# Editing a minibinder against a response regulator receiver domain

A phenylalanine projecting from a helix was the most distinctive residue of the site on this target, a response regulator receiver domain-containing protein from Salinimicrobium catena. Every structure and binding effect described here was computed by a structure prediction model, so each is a plausible estimate and none was measured.

Target sequence: MKNSSSQILIAEDDQVVARIQKFLLEKAVSLSPVMCKNGREALEFLERNAGDSEKILVILDLNMPEMNGWDFLEACKDSTYAEKVNVVVVTSSLFWEDEEKAASYQQVIGYYTKPITPSVLQDILQLPEVYGYFEPVLKSR

Starting binder, 70 residues: SAELQELYDMVRDRARRNRRRLRESASGEERRRIRADMAFVRPFMEALVEIFKEEGEPELLRMVRALMAQ

The predicted pose of the binder on its target:
């Protein structure tokens, strides 16, 4: 199924992390991700736009100001758009309880430590819930 | 490329800022926060190594490795 309305959101407050993630995604897929500084911005985007989207991938940091990643996951799981949203957690947390807790959310399809590398991004794009929904960038000559 | 140079510059500038602030810090608490950010930044230097290898940028690769050695 082809759908140009599919979206990728990056919810990350650190500007260096966000810029690296944006670069890697734009090299791999033919779209620009939506950049959100916290969970609130991510939820506001979803509330306004998810109805028109086929699939939404959220690359989510757990530790953000204002509305953290846990608050985002709680709000998303009960939303009308929950079935369209898949979440990959990317975090600096070293606590194994965080990975286990994240896995308890139906929307969470992956859990990685920062930073996303090119190899990790390829793993994410090959996840069953992601594969085929985002047009890859063809390598130029 | 200009974009890859920008990625390097962002990481370099943050690393340099942390080193300067560490030298100027008088507080043990502030020094601990700065050292935590230095440890946080290092994996991003490693990510840039991987990016610059894949993009065929030997000069940027050499530069980020030199930055990591500091």
């Amino acid at each position: 199924m082809k759908n140009s309305s599919s979206q990728i959101l990056i919810a990350e407050d650190d500007q260096v992390v966000a810029r690296i993630q944006k670069f890697l995604l734009e090299k791999a897929v033919s779209l620009s991700p939506v950049m959100c500084k916290n969970g609130r911005e991510a939820l506001e985007f979803l509330e306004r736009n998810a109805g028109d989207s086929e699939k939404i991938l959220v690359i989510l940091d757990l530790n953000m100001p204002e509305m953290n990643g846990w608050d985002f996951l709680e709000a998303c799981k009960d939303s009308t758009y929950a079935e369209k949203v898949n979440v990959v957690v990317v975090t600096s947390s070293l606590f194994w309880e965080d990975e286990e807790k994240a896995a308890s959310y139906q929307q969470v399809i992956g859990y990685y430590t920062k930073p996303i590398t090119p190899s990790v991004l390829q793993d994410i794009l090959q996840l069953p819930e992601v594969y085929g929904y985002f047009e890859p960038v063809l390598k130029s000559r | 490329s200009a974009e890859l140079q920008e990625l390097y510059d962002m990481v370099r500038d943050r690393a340099r800022r942390n080193r300067r602030r560490l030298r100027e810090s008088a507080s043990g608490e502030e020094r601990r926060r700065i050292r935590a950010d230095m440890a946080f930044v290092r994996p991003f230097m490693e990510a840039l190594v991987e990016i610059f290898k894949e993009e065929g940028e030997p000069e940027l690769l050499r530069m980020v490795r030199a930055l990591m050695a500091q």

That phenylalanine, Phe23, shared a target helix with Val16, Val17, Arg19, Ile20, Leu24 and Lys27. The binder's first helix lay along this stretch, while its second also reached target Pro115 and Pro118. Each design edited the parent sequence, meaning the best binder so far.

## p.Glu6Ser

Glu6, on the binder's first helix, formed a salt bridge with target Arg19. Changing it to serine reduced predicted binding. Ser6 hydrogen-bonded to Arg19, but binder Glu3 lost its own bridge to that arginine. A neutral hydroxyl probably could not replace the charge pairing.

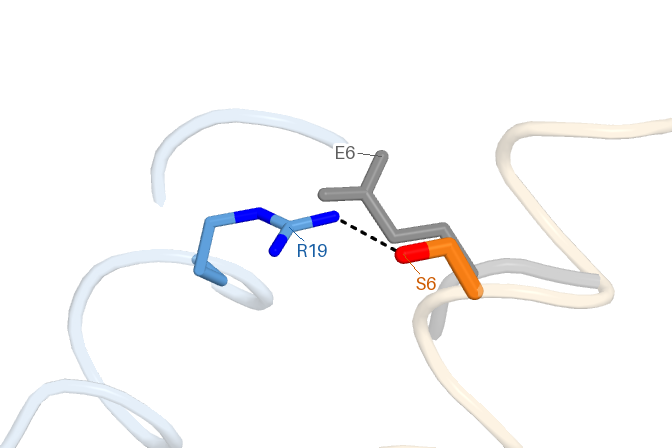
The p.Glu6Ser edit beside target Arg19, with the old side chain gray, the new one orange and target residues blue. Here and below, any dashes link polar atoms that lie close in one sampled model; a bond that most other predictions lack is treated as absent in the text.

## p.Leu7Trp + p.Glu50Ser

Binder Leu7 nestled against target Arg19, Ile20 and Phe23, while Glu50, on the second helix, met target Thr117 and Pro118. Predicted binding was greatly reduced, and the binder could not be placed reliably. Tryptophan may have been too bulky, although it was never tried alone.

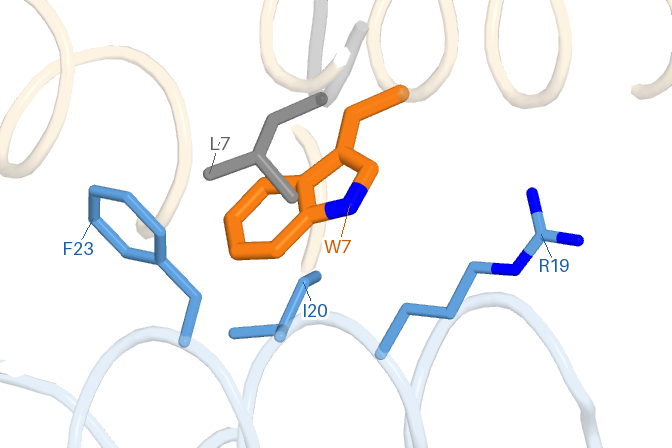
The p.Leu7Trp edit with target Arg19, Ile20 and Phe23.

## p.Glu6Leu + p.Glu54Gln

This design replaced two acids: Glu6, paired with target Arg19, and second-helix Glu54, resting on target Pro118. Predicted binding was reduced. Gln54 kept its contact, but Leu6 only grazed Arg19, again suggesting that the salt bridge mattered.

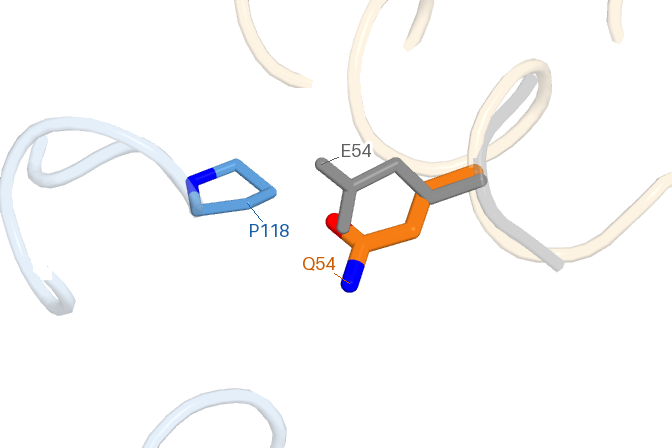
The p.Glu54Gln edit with target Pro118.

## p.Glu50Asp

Shortening Glu50, which lay against target Thr117 and Pro118, left predicted binding unchanged. Asp50 made no persistent target contact, so the glutamate's packing apparently contributed little.

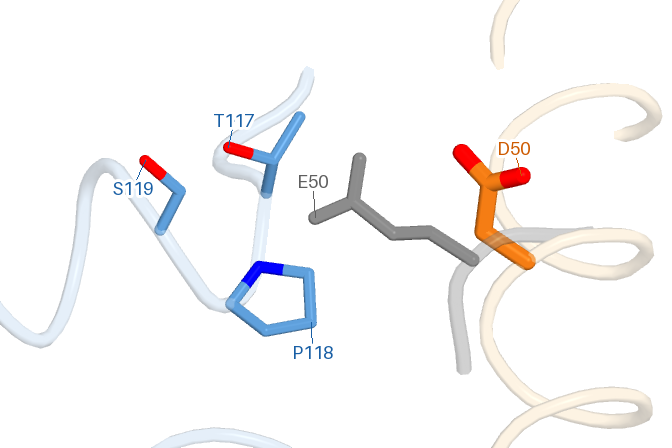
The p.Glu50Asp edit with target Thr117, Pro118 and Ser119.

## p.Phe44Leu

Phe44, on the binder's second helix, touched target Val17, Ile20, Lys114 and Pro115. With leucine there, predicted binding improved, and the edit entered the parent sequence.

Leu44 contacted target Val16 and Pro115. Elsewhere, binder Glu50 gained a hydrogen bond to target Ser119, and binder Pro43 eased away from target Pro115. The smaller side chain may have let the helix settle more comfortably. A residue with many neighbours is not necessarily the best fit.

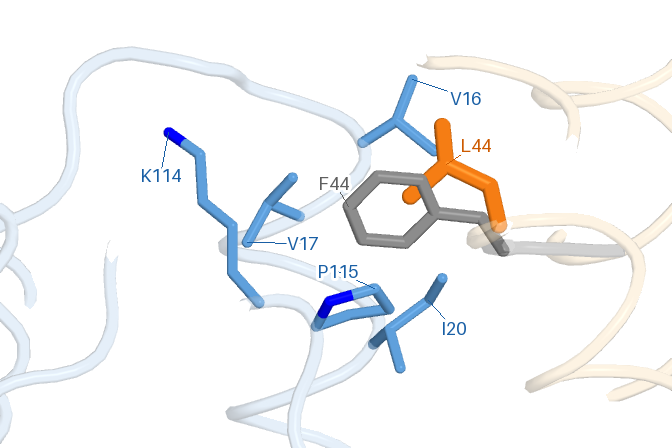
The p.Phe44Leu edit with target Val16, Val17, Ile20, Lys114 and Pro115.

## p.Gln70Glu

Gln70, at the binder's C-terminus, had no lasting target contact. Predicted binding was unchanged by glutamate, whose added charge likewise found no partner on the target.

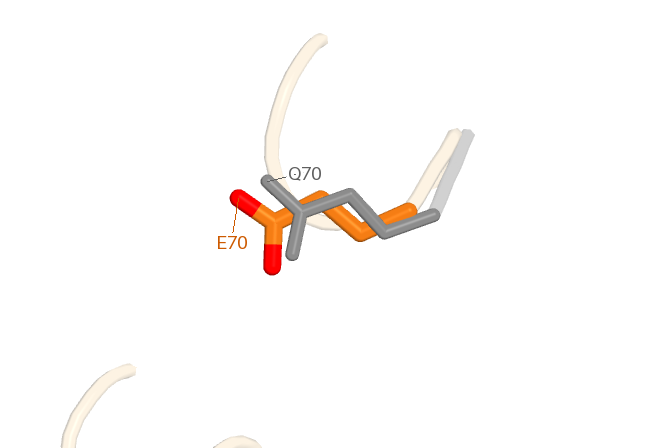
The p.Gln70Glu edit, with no target residue close enough to draw.

## p.Arg33Ala

Arg33 sat on the binder's second helix, outside the interface. Trimming it to alanine left predicted binding unchanged, presumably because neither side chain engaged the target.

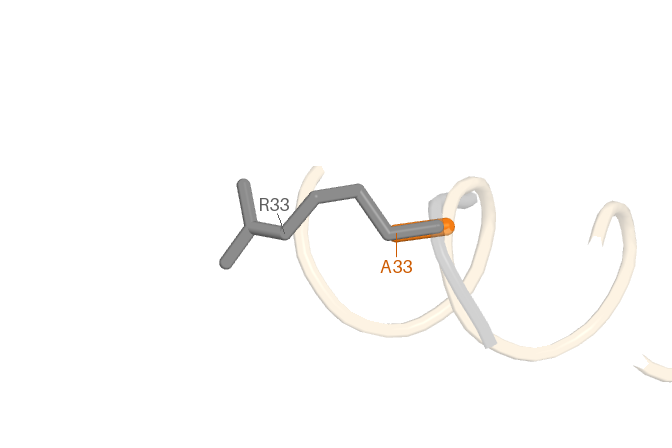
The p.Arg33Ala edit, with no target residue nearby.

## p.Ala47Lys + p.Glu50Leu + p.Glu55Thr

Along the second helix, Ala47 brushed target Pro115 and Thr117, and Glu50 touched target Pro118 and hydrogen-bonded to Ser119. Binder Glu55 met target Phe23 and formed a salt bridge with Lys27. Together, the edits greatly reduced predicted binding.

Lys47 gained hydrogen bonds to target Thr113 and the Pro115 backbone, but Leu50 and Thr55 hardly reached the target. Binder Glu3 also lost its bridge to target Arg19, and binder Ile51 its contact with target Phe23. These losses probably outweighed the new bonds, though no single edit could be blamed.

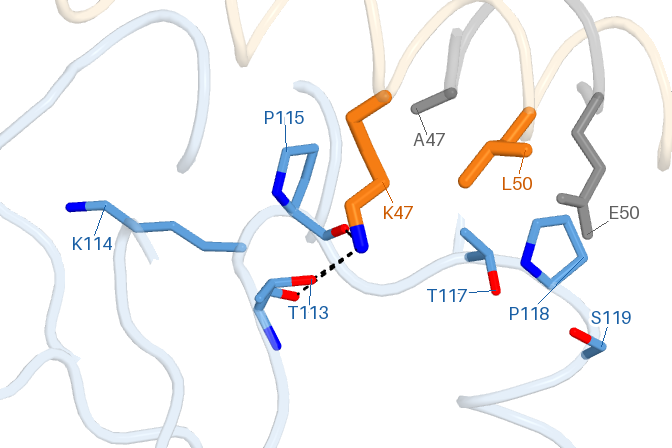
The p.Ala47Lys + p.Glu50Leu edits with target Thr113, Pro115, Thr117, Pro118 and Ser119.

## p.Ala47Tyr

Here Ala47, lightly touching target Pro115 and Thr117, was changed alone. Predicted binding was sharply reduced. Tyr47 reached target Ile20, Leu24, Thr117 and Pro118 and hydrogen-bonded to the Ile116 backbone. However, binder Glu50 lost target Pro118 and Ser119, and binder Ile51 lost target Leu24. The ring probably acted as a wedge, gaining contacts at its neighbours' expense.

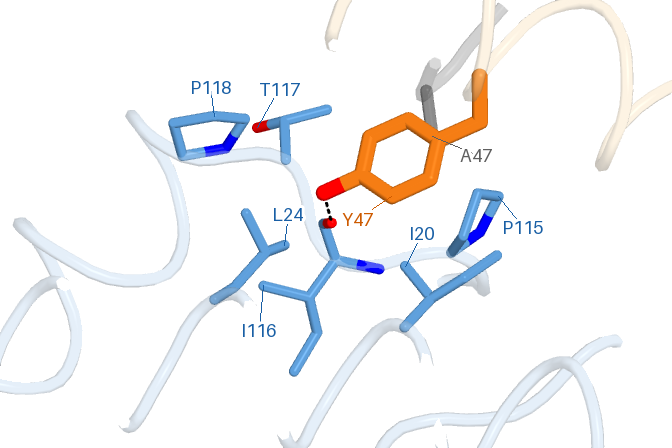
The p.Ala47Tyr edit with target Ile20, Leu24, Ile116, Thr117 and Pro118.

## p.Ala26Gly + p.Arg33Ala

Neither Ala26, in a binder loop, nor Arg33 engaged the target. Predicted binding was unchanged, and both smaller replacements also stayed clear of the interface.

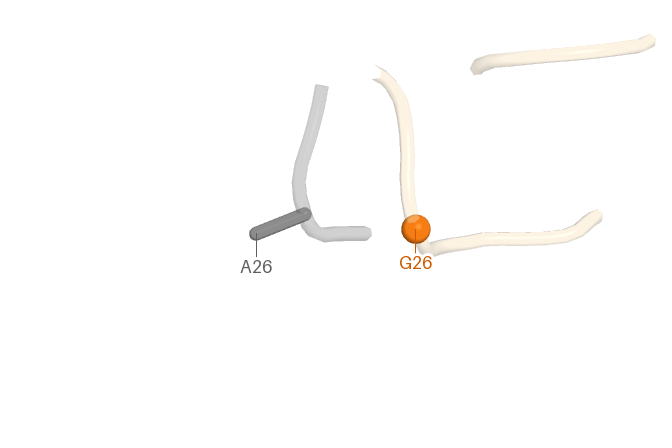
The p.Ala26Gly edit, with no target residue in range.

## p.Leu4Lys + p.Arg14Tyr

On the first helix, Leu4 leaned on target Phe23, and Arg14 formed a salt bridge with target Asp14. This pair of edits reduced predicted binding. Lys4 still touched Phe23, while Tyr14 traded the bridge for contact with target Val16. Either the missing charge pair or lysine's less hydrophobic character could have been responsible.

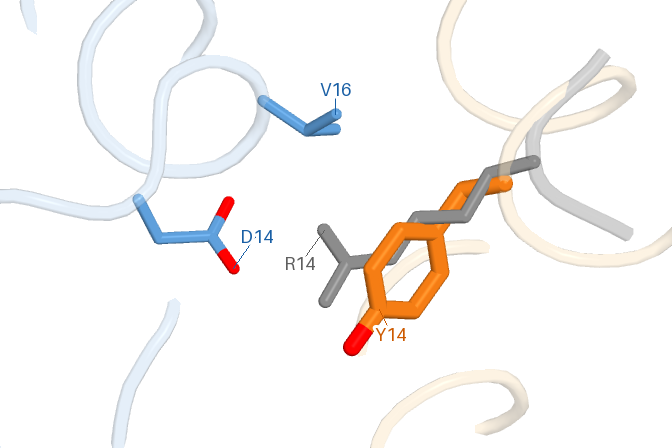
The p.Arg14Tyr edit with target Asp14 and Val16.

## p.Glu50Ser

In the parent sequence, Glu50 touched target Pro118 and hydrogen-bonded to Ser119. Serine left predicted binding unchanged. Ser50 kept only the proline contact, and binder Met10 picked up target Gln15. The hydrogen bonds therefore seemed dispensable, and tryptophan became the likelier culprit in p.Leu7Trp + p.Glu50Ser, although that design had a different parent sequence.

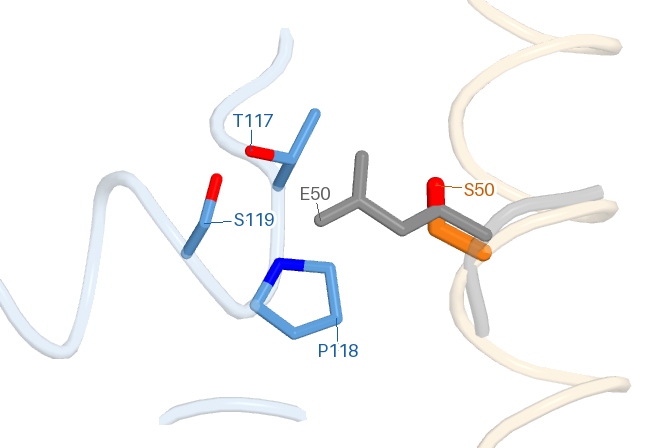
The p.Glu50Ser edit with target Thr117, Pro118 and Ser119.

## p.Met10Leu + p.Leu22Ala

Binder Met10 lay against target Val16 and Arg19, whereas Leu22, farther along the first helix, had no regular target partner. Predicted binding came out unchanged. Ala22 stayed off the interface and Leu10 kept both contacts, consistent with one hydrophobic side chain standing in for another of similar size.

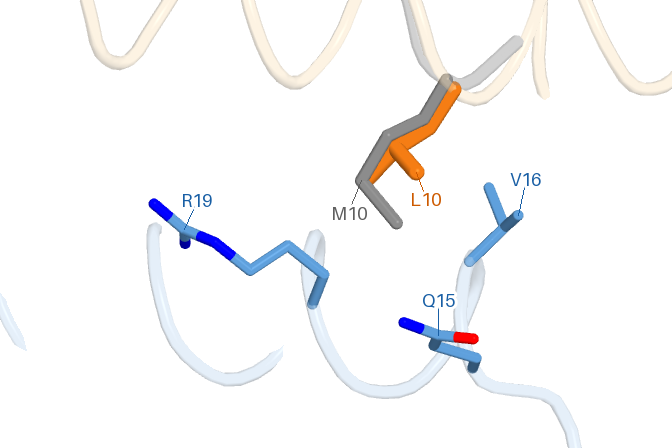
The p.Met10Leu edit with target Gln15, Val16 and Arg19.

## p.Arg33Ala + p.Pro43Lys + p.Glu46Asp

Of these second-helix residues, only Pro43 reached the target, skimming Lys114 and Pro115. Predicted binding improved, and all three edits were carried forward.

Lys43 settled against target Pro115, as did binder Phe40 and Ala47, while binder Met10 gained target Gln15. Ala33 and Asp46 remained outside the interface. Proline lacks the backbone hydrogen used in helical hydrogen bonding, so replacing it may have relaxed the helix, but no design isolated that edit.

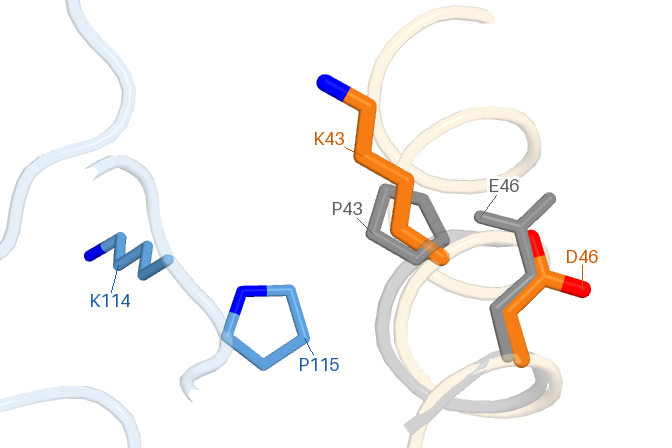
The p.Pro43Lys + p.Glu46Asp edits with target Lys114 and Pro115.

## p.Glu3Trp + p.Arg14Val + p.Glu50Leu

Binder Glu3 touched target Phe23 and sat near the like-charged target Glu26. Arg14 paired with target Asp14, and Glu50 met target Thr117 and Pro118. Making all three hydrophobic greatly reduced predicted binding. No dependable bound arrangement emerged, so contacts could not explain the result, although valine could not have preserved the salt bridge.

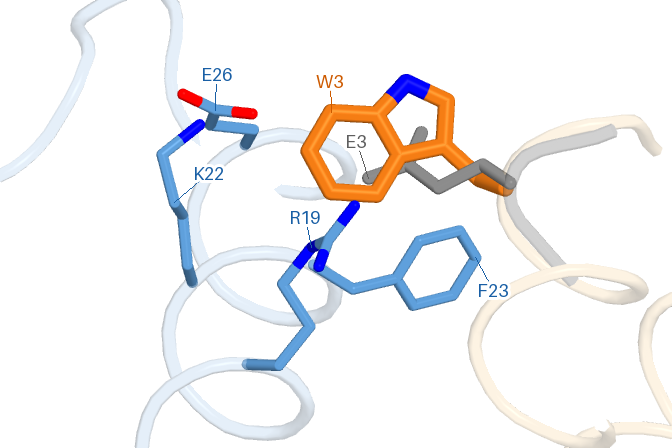
The p.Glu3Trp edit, overlaid on the parent sequence's pose, with target Arg19, Lys22, Phe23 and Glu26.

## p.Glu55Lys

Binder Glu55 rested on target Phe23 and Lys27 and formed salt bridges with target Lys27 and Arg141. Predicted binding was reduced when its charge was reversed. Lys55 retained only Phe23, and a new bridge from binder Glu3 to Lys27 apparently did not compensate. This basic patch probably favored an acid at position 55.

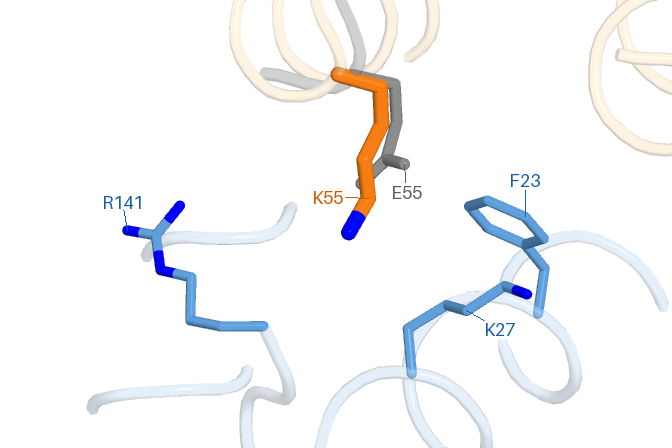
The p.Glu55Lys edit with target Phe23, Lys27 and Arg141.

## p.Glu54Val + p.Glu57Asp

Binder Glu54 lay against target Pro118, while Glu57, in a binder loop, had no stable target contact. The design improved predicted binding, and both edits were kept. Val54 still touched Pro118 and Asp57 remained unengaged, so the contacts alone did not explain the gain. Valine may have better suited the nonpolar proline ring, but neither edit was tried separately.

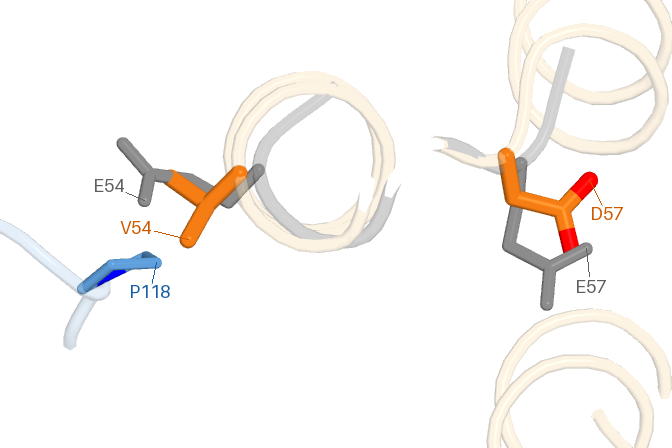
The p.Glu54Val + p.Glu57Asp edits with target Pro118.

## The resulting binder and what the target wanted

The best design overall carried p.Arg33Ala + p.Pro43Lys + p.Phe44Leu + p.Glu46Asp + p.Glu54Val + p.Glu57Asp. Its predicted binding was greatly improved over the start, and its interface was modelled with confidence.

Final sequence: SAELQELYDMVRDRARRNRRRLRESASGEERRAIRADMAFVRKLMDALVEIFKVEGDPELLRMVRALMAQ

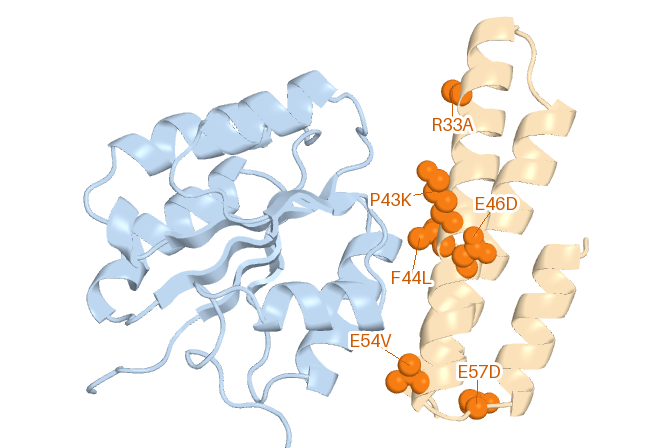
The whole final complex, with the target pale blue, the binder pale orange and side chains that differ from the start as orange spheres.

The predictions favored a hydrophobic core of mostly medium-sized side chains. Binder Leu4, Leu7 and Ile51 gathered around target Phe23, and either methionine or leucine at position 10 covered target Val16. Binder Phe40, Leu44 and a small Ala47 met target Pro115, while Val54 met target Pro118. Lysine at 43 and valine at 54 were favored only as parts of combined edits, and positions 40 and 51 were never varied.

Around that core, the predictions favored complementary charges: binder Glu6 for target Arg19, binder Glu55 for target Lys27 and, less certainly, binder Arg14 for target Asp14. Position 50 tolerated smaller polar residues. The changes to avoid were those that broke these salt bridges or added bulk at position 47 and probably position 7, even when a larger residue made new contacts.